A nanobody against ribosome-binding factor A, residue by residue

Near the start of ribosome-binding factor A from Candidatus Falkowbacteria, an arginine projects from a helix, and the starting nanobody surrounded it with three aspartates. That arginine marked one end of the site explored here. Every structure and outcome below came from a structure prediction model, and none has been tested experimentally.

The target sequence: MSLRTEQFSKLLKRELGEYFLKEIEFPNGCFATITRINVAPDLKYGEVWLSILPEKFVPVALKTISKRIHGFEKKFFKKSSSKFIPKLIFKLDTGESEAEEVERLIAQIQDESNSIK

The starting nanobody: EVQLVESGGGTVQPGGSLRLSCEVSGTIFEIIMIGWDRQAPGKQRELVATIFGGTLPLYADSVKGRFAISRDKDKNTVYLEMNNLKPEDTAVYYCDVLLRNRRTGEGFDSWGQGTQVTVSS

Modelled complex:
Amino acid sequence: MSLRTEQFSKLLKRELGEYFLKEIEFPNGCFATITRINVAPDLKYGEVWLSILPEKFVPVALKTISKRIHGFEKKFFKKSSSKFIPKLIFKLDTGESEAEEVERLIAQIQDESNSIK
Amino acid sequence: EVQLVESGGGTVQPGGSLRLSCEVSGTIFEIIMIGWDRQAPGKQRELVATIFGGTLPLYADSVKGRFAISRDKDKNTVYLEMNNLKPEDTAVYYCDVLLRNRRTGEGFDSWGQGTQVTVSS
Repeated sequence: MSLRTEQFSKLLKRELGEYFLKEIEFPNGCFATITRINVAPDLKYGEVWLSILPEKFVPVALKTISKRIHGFEKKFFKKSSSKFIPKLIFKLDTGESEAEEVERLIAQIQDESNSIK
Repeated sequence: EVQLVESGGGTVQPGGSLRLSCEVSGTIFEIIMIGWDRQAPGKQRELVATIFGGTLPLYADSVKGRFAISRDKDKNTVYLEMNNLKPEDTAVYYCDVLLRNRRTGEGFDSWGQGTQVTVSS
């Protein structure tokens, strides 16, 4: 892992975390946080690891994120004066196997994150 | 290929200031991030400050509030204003850049040779 991809990952985590806090309304009692971001060395993909608690909120939180991810990319481009962002791939940071519905929702988020490009 | 030339290092007393500069030349690739890392003797290389794109900075916690990074697009130069310097800031400071090939999308990095900053009483 190169130092520069770590720096980029750290920057993306800060910016996306601020966006979650300021611009996304999760359901009452839902706590969604980014535990880490890993940008691939070739810059094509960025893995966004999420912790969503309580677990019952996972489907609705993922749907909420998928609807708002285009807003993040637009704000990020304006704030950075850049047209570049890696493709964001969302993953759940859990200790257990993912349910089939959750896997479908994760795939939907990844499709929505590509639409701006 | 890409060339990175650092300048502005030197020796100062604690509480002093220095301004580092890095001029970037010879690249046809997109500059994704450009900034400064440092390495003190016997320590791992660490982030100091970097700019994503043209305007979005990231600082190490240890320098936040004391250092300021800026980029001059017209001169293709990045600057690091270092204020209130401390002995623990003593290191070789490297200009580094994250580049992207616009045609293939591939990313890669490049470094300069470094400039010494020494803070001693």

Numbering runs sequentially along each chain, without an antibody numbering scheme. The arginine was target R4, and its salt-bridge partners were nanobody D37 in the framework and D96 and D109 in CDR3. Further along, CDR2 laid F52 and L56 over a hydrophobic patch formed by target F8, L11 and F76, and hydrogen-bonded to the backbone around target S80. CDR1 and CDR3 also reached a target loop residue, F84.

All mutations were in the nanobody. Each variant was built on, and compared with, the best design so far, called the template.

The first variant, G53->R, ranked far lower than the starting design. This CDR2 glycine had only grazed target S80, S81 and S82, and with arginine there the model could not place the nanobody confidently. The turn may have had no room for a long side chain, or may have needed glycine's flexibility.

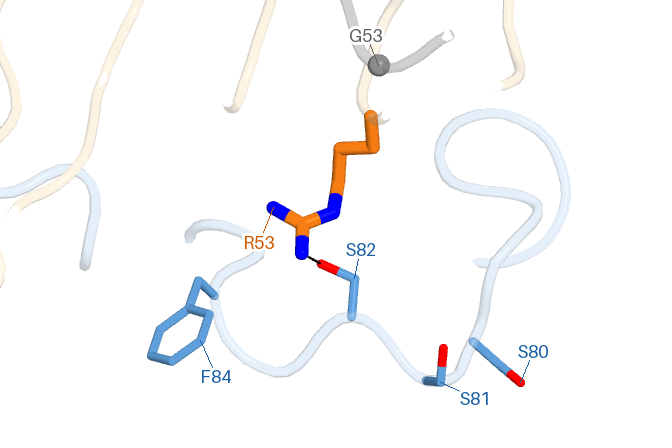
G53->R beside target S80, S81, S82 and F84, with the old residue in gray, the new one in orange and target residues in blue. Here and below, any dashes link polar atoms that lie close in one sampled model; the text follows the consensus of the predictions, so the two can differ.

F52->L + P57->L + R100->I was predicted to bind much worse and gave no reliable pose. In CDR2, F52 had touched target F8, L11, F76, S80, S82 and F84, while the backbone of P57 hydrogen-bonded to target R14. R100, in CDR3, had rested on target F84. Losing the aromatic ring or the rigid proline could have mattered, but the effects could not be separated.

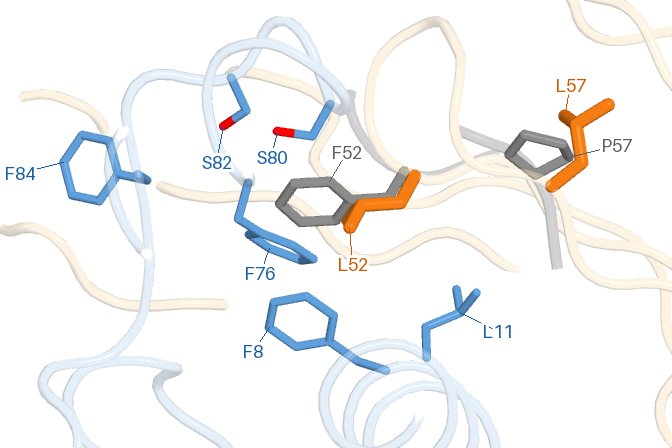
F52->L + P57->L with target F8, L11, F76, S80, S82 and F84.

G54->T outperformed the template in silico and replaced it. Threonine kept the backbone hydrogen bond from this CDR2 position to target S80, and framework R45 gained a contact with target L3. Since threonine added no contact of its own, one possible explanation is that it steadied the loop by restricting the backbone.

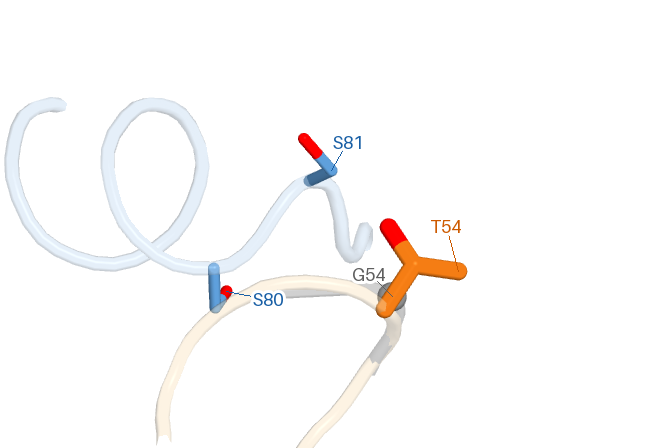
G54->T next to target S80 and S81.

With L56->D + G107->S, the design ranked far lower and had no dependable pose. L56 had lain against target L11, E15, F76, K79 and S80, and G107 in CDR3 had made a backbone hydrogen bond to target D42. Aspartate would bring a negative charge onto a greasy surface beside target E15, a plausible cause, though the serine may have contributed.

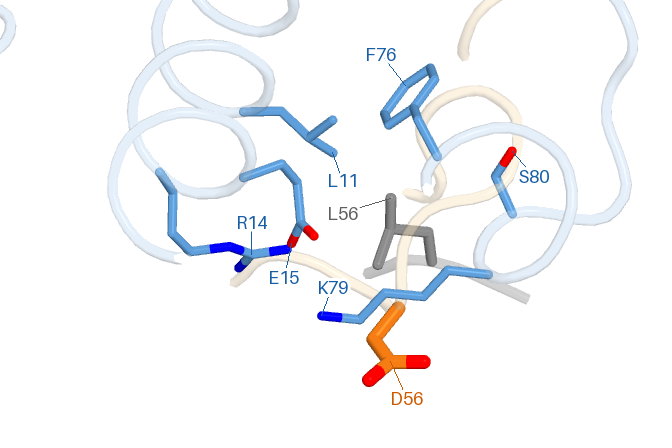
L56->D overlaid on the earlier pose, near target L11, E15, F76, K79 and S80.

P57->Y + G107->R also underperformed badly in silico. Both original residues had hydrogen-bonded through their backbones, to target R14 and D42 respectively, and the variant could not be placed with confidence. Proline and glycine both shape loops, so bulky replacements may have disturbed either one.

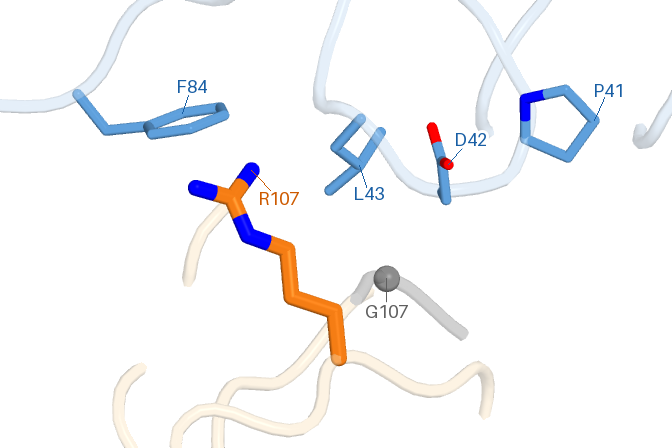
G107->R overlaid on the earlier pose, near target P41, D42, L43 and F84.

R100->I on its own ranked about level with the template, which was kept. Isoleucine lay against target F84 just as arginine had, suggesting that the contact needed some hydrocarbon but no positive charge. It also made this mutation an unlikely sole cause of the earlier triple variant's drop.

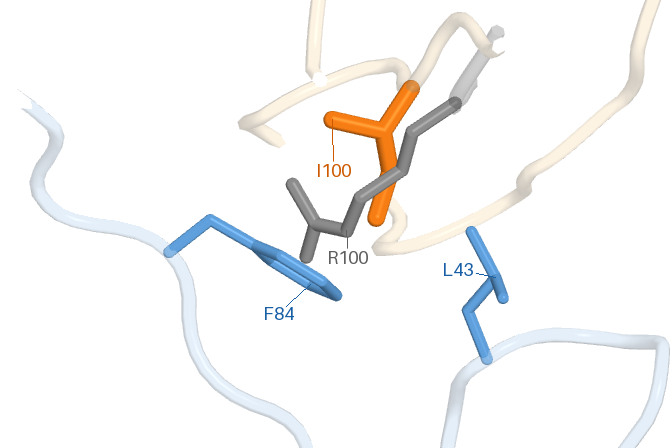
R100->I with target L43 and F84.

D96->S + F108->A was predicted to bind better and became the template. Serine still touched target R4 but gave up the salt bridge, and position 108, also in CDR3, had no consistent target contact before or after. The contacts of nanobody D37 with target L3 and nanobody L56 with target K79 disappeared, as did the hydrogen bond from nanobody G107 to target D42. These losses did not explain the gain, and neither mutation could be credited alone. The salt bridge from position 96 was, however, dispensable in this pairing.

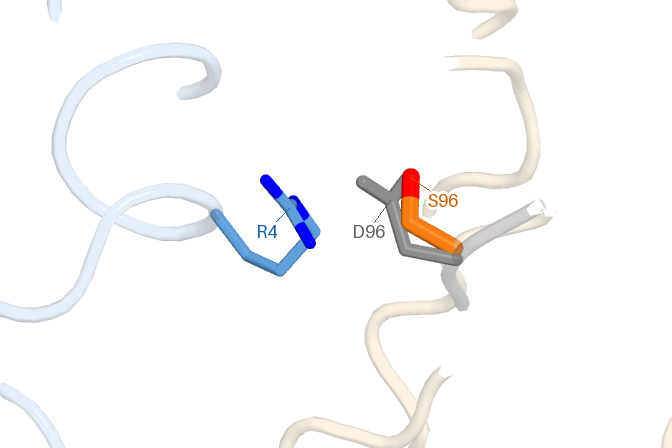
D96->S beside target R4.

I32->F + V97->D ranked far below the new template, with no trustworthy pose. I32 in CDR1 had leaned on target F84, whereas V97 in CDR3 had only brushed target R4. The larger ring may have crowded the interface, or the aspartate may have put a charge where the nanobody's own fold needed a hydrophobic residue.

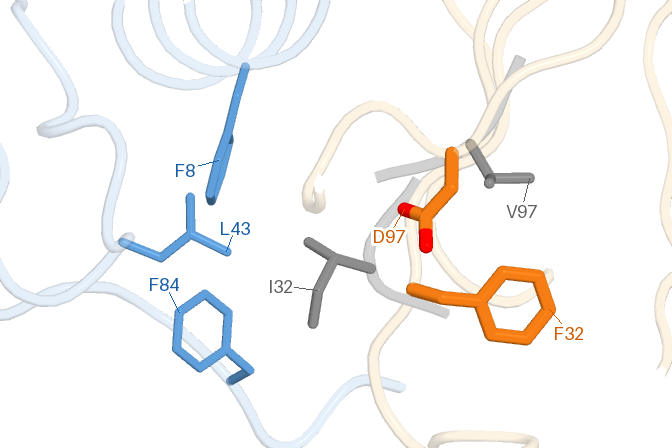
I32->F + V97->D overlaid on the earlier pose, with target F8, L43 and F84.

For F52->I + S96->Y + R100->I, predicted binding was much worse, and the model settled on no clear arrangement. Isoleucine at 100 had been tolerated earlier, which pointed toward the other mutations. One removed the flat ring lying on target F8, L11 and F76, and the other put a large ring where a small serine had met target R4.

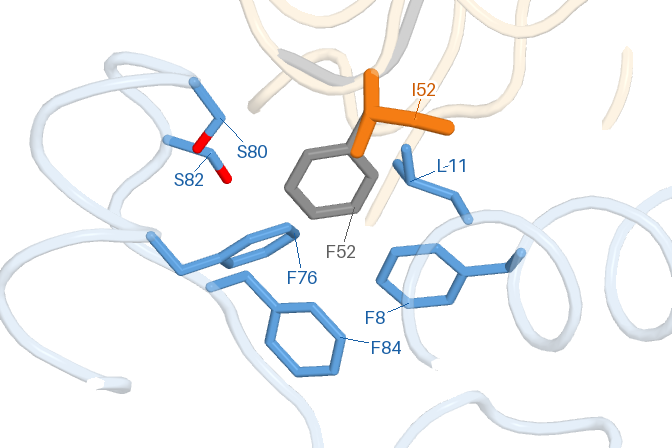
F52->I with target F8, L11, F76, S80, S82 and F84.

L58->M left the ranking essentially unchanged and was not carried into the next variant. Methionine covered the same target residues as the CDR2 leucine, Q7, K10 and L11, and nanobody L56 regained its contact with target K79. This stretch of helix seemed to accept either hydrophobic side chain.

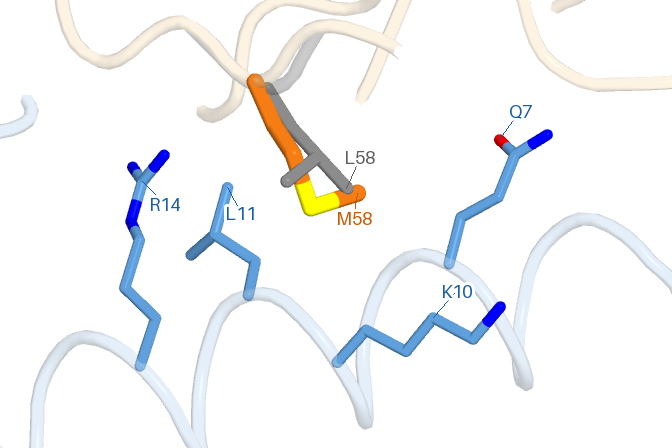
L58->M against target Q7, K10, L11 and R14.

F52->T underperformed the template by a wide margin in silico. Phenylalanine had spanned target F8, L11, F76, S80 and S82, but threonine reached only L11. Nanobody T54 and T55 lost their hydrogen bonds to the backbone of target S80, and nanobody L56 lost contact with target E15. New contacts from nanobody I32 to target F8 and from nanobody L56 to target K79 did not compensate. As a single mutation, this suggested that the ring both filled the patch and held the neighboring loop in place.

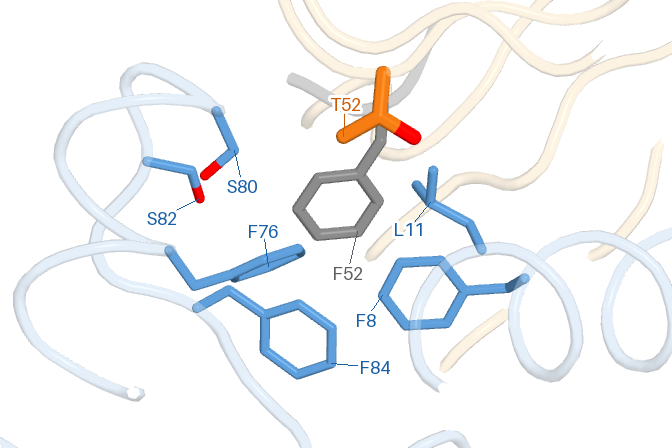
F52->T with target F8, L11, F76, S80, S82 and F84.

L56->F + L99->G ranked much lower. The new ring kept target L11, E15 and F76 but exchanged S80 for K79, while position 99 in CDR3 only skimmed target L43 either way. Nanobody T54 and T55 lost hydrogen bonds to the backbone of target S80 and K79, respectively. Nanobody F52 traded target S82 for F77, and nanobody E30 gained hydrogen bonds to target S82 and K83. The bulkier residue may have shifted CDR2, although the glycine could also have loosened CDR3.

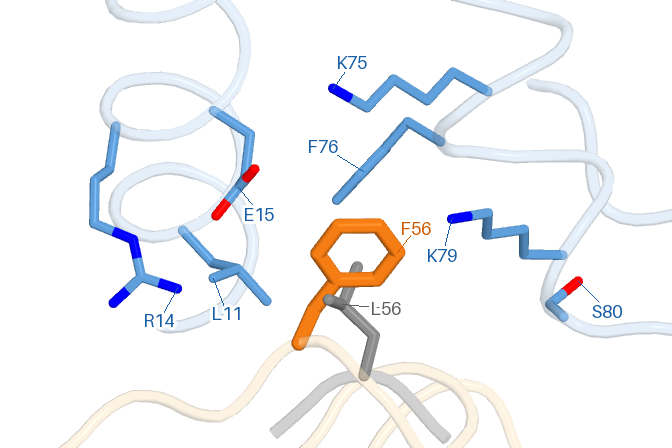
L56->F among target L11, E15, F76, K79 and S80.

F52->Y + L58->M + R100->Y was predicted to bind far worse. Yet all three positions kept their partners, tyrosine 52 added a hydrogen bond to the backbone of target F84, and nanobody L56 picked up target K79. The contacts offered no explanation. Methionine 58 had been neutral alone, so suspicion fell on the tyrosines, perhaps through the cost of burying a hydroxyl at 52.

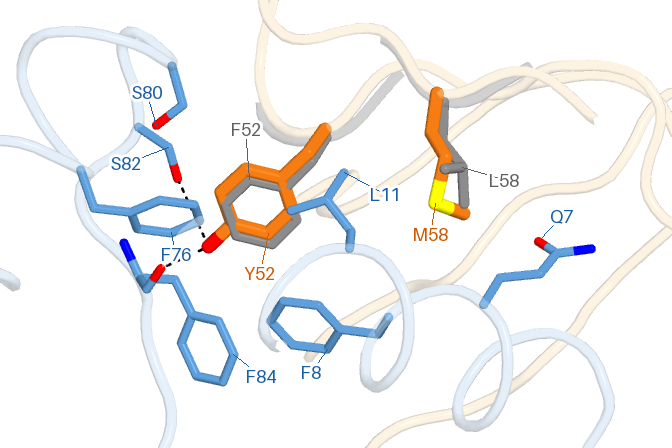
F52->Y + L58->M with target Q7, F8, L11, F76, S80 and S82.

G53->H + L58->E ranked far lower and yielded no convincing pose. Histidine, like arginine before it, put bulk where glycine had passed close to target S80 and S82. Glutamate replaced a hydrophobic contact with target Q7, K10 and L11, so either mutation could have been responsible, despite the positive charge on offer at target K10.

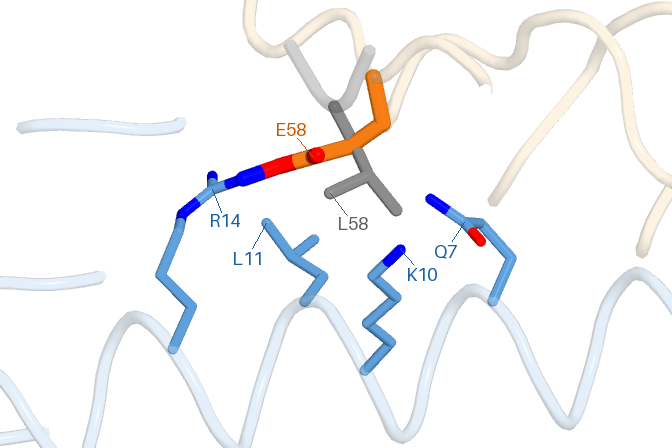
L58->E near target Q7, K10, L11 and R14.

The single mutation G107->K underperformed sharply in silico. Glycine had been in light contact with target P41, D42 and L43. Lysine formed no salt bridge with that aspartate and lay against target F84 instead, while nanobody L56 regained target K79. A long, charged side chain apparently fitted poorly beside this loop, consistent with the earlier variant carrying arginine there.

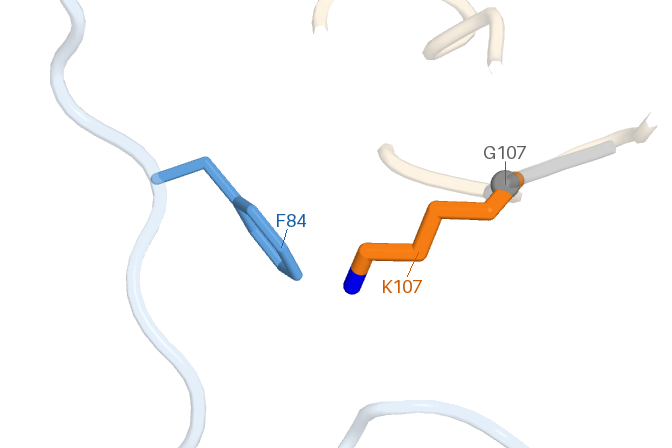
G107->K beside target F84, with the old nanobody overlaid on the new pose.

With S96->K + L98->S, predicted binding fell steeply and the pose became uncertain. Both CDR3 residues had touched target R4, and L98 had also reached target L43. Lysine would set a positive charge next to the arginine, and serine would remove hydrophobic cover, so both were plausible causes.

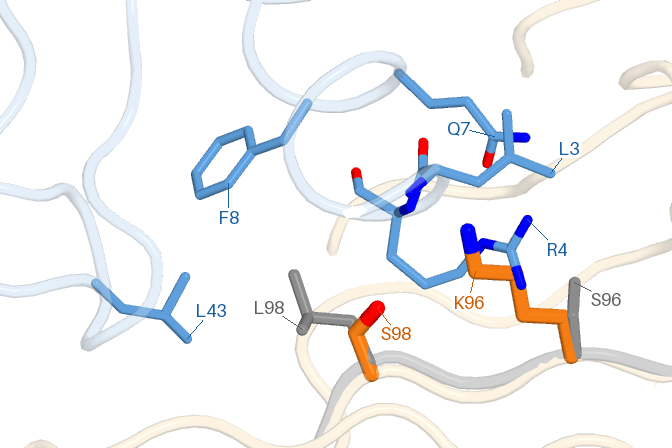
S96->K + L98->S overlaid on the earlier pose, near target L3, R4, Q7, F8 and L43.

P57->Q + S96->E + D109->S ranked far below the template. Glutamine preserved the backbone hydrogen bond to target R14, and glutamate restored a salt bridge to target R4. Serine 109, however, lost the aspartate's hydrogen bond to target S2 and most of its contact with R4. Nanobody D37 also lost its hydrogen bond to target Q7. Neither the salt bridge nor new contacts with target L3, Q7 and F8 offset the combined changes.

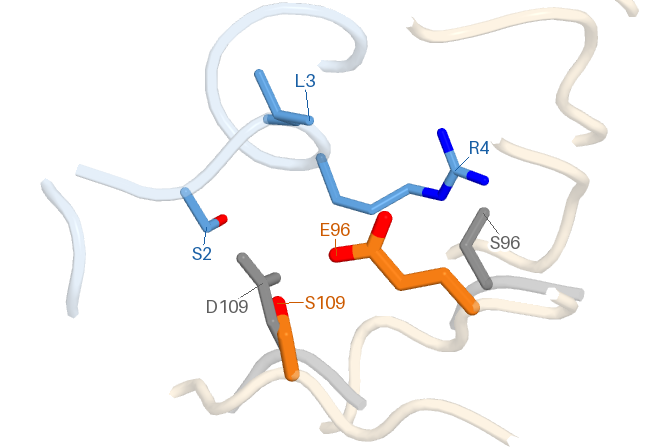
S96->E + D109->S with target S2, L3 and R4.

L58->M + R100->L + G107->A ranked higher and became the template. Methionine again covered target Q7, K10 and L11, and leucine kept target F84 while letting go of L43. Alanine packed against target D42 and L43, which glycine had only skirted. Nanobody T55 gained hydrogen bonds to target S80 and S81, and nanobody L56 recovered target K79. A methyl group may have suited the space at 107, but no variant tested it alone.

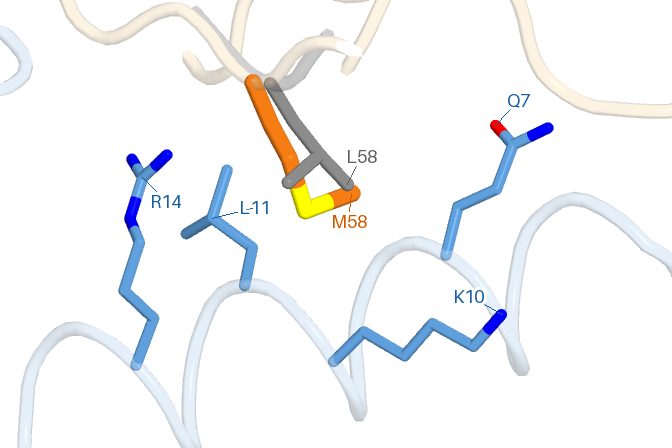
L58->M alongside target Q7, K10, L11 and R14.

That design was the best overall. It carried G54->T + L58->M + D96->S + R100->L + G107->A + F108->A, ranked far higher than the start and had a confidently predicted interface.

Its sequence: EVQLVESGGGTVQPGGSLRLSCEVSGTIFEIIMIGWDRQAPGKQRELVATIFGTTLPMYADSVKGRFAISRDKDKNTVYLEMNNLKPEDTAVYYCSVLLLNRRTGEAADSWGQGTQVTVSS

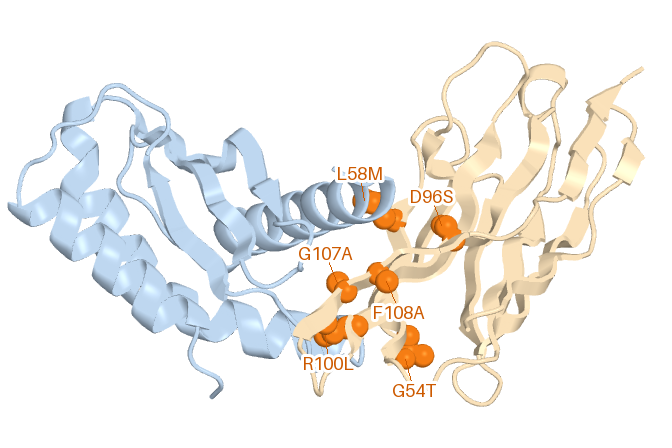
The final complex, with the target in pale blue, the nanobody in pale orange and side chains that differ from the start as orange spheres.

For this target, the predictions favored a closely fitted hydrophobic CDR2. Phenylalanine at nanobody 52 covered target F8, L11 and F76, with leucine at 56 beside it and leucine or methionine at 58. Every variant that changed 52 or 56 ranked far lower, although only F52->T isolated the effect. Glycine at 53, threonines at 54 and 55 and proline at 57 made up the preferred loop, which hydrogen-bonded to the target's K79 to S81 stretch and to R14.

Around target R4, the favored nanobody kept aspartates at 37 and 109, with a small serine at 96 and leucine at 98. Target F84 was met by isoleucine at nanobody 32 and accepted arginine, isoleucine or leucine at 100, while the loop at target D42 and L43 suited glycine or alanine at nanobody 107. The clearest things to avoid were a small polar residue at 52 and a long, positively charged one at 53 or 107. Combined mutations also cautioned, less firmly, against acidic residues at 56 and 58 and large side chains at 96. An added salt bridge or hydrogen bond did not by itself guarantee better predicted binding.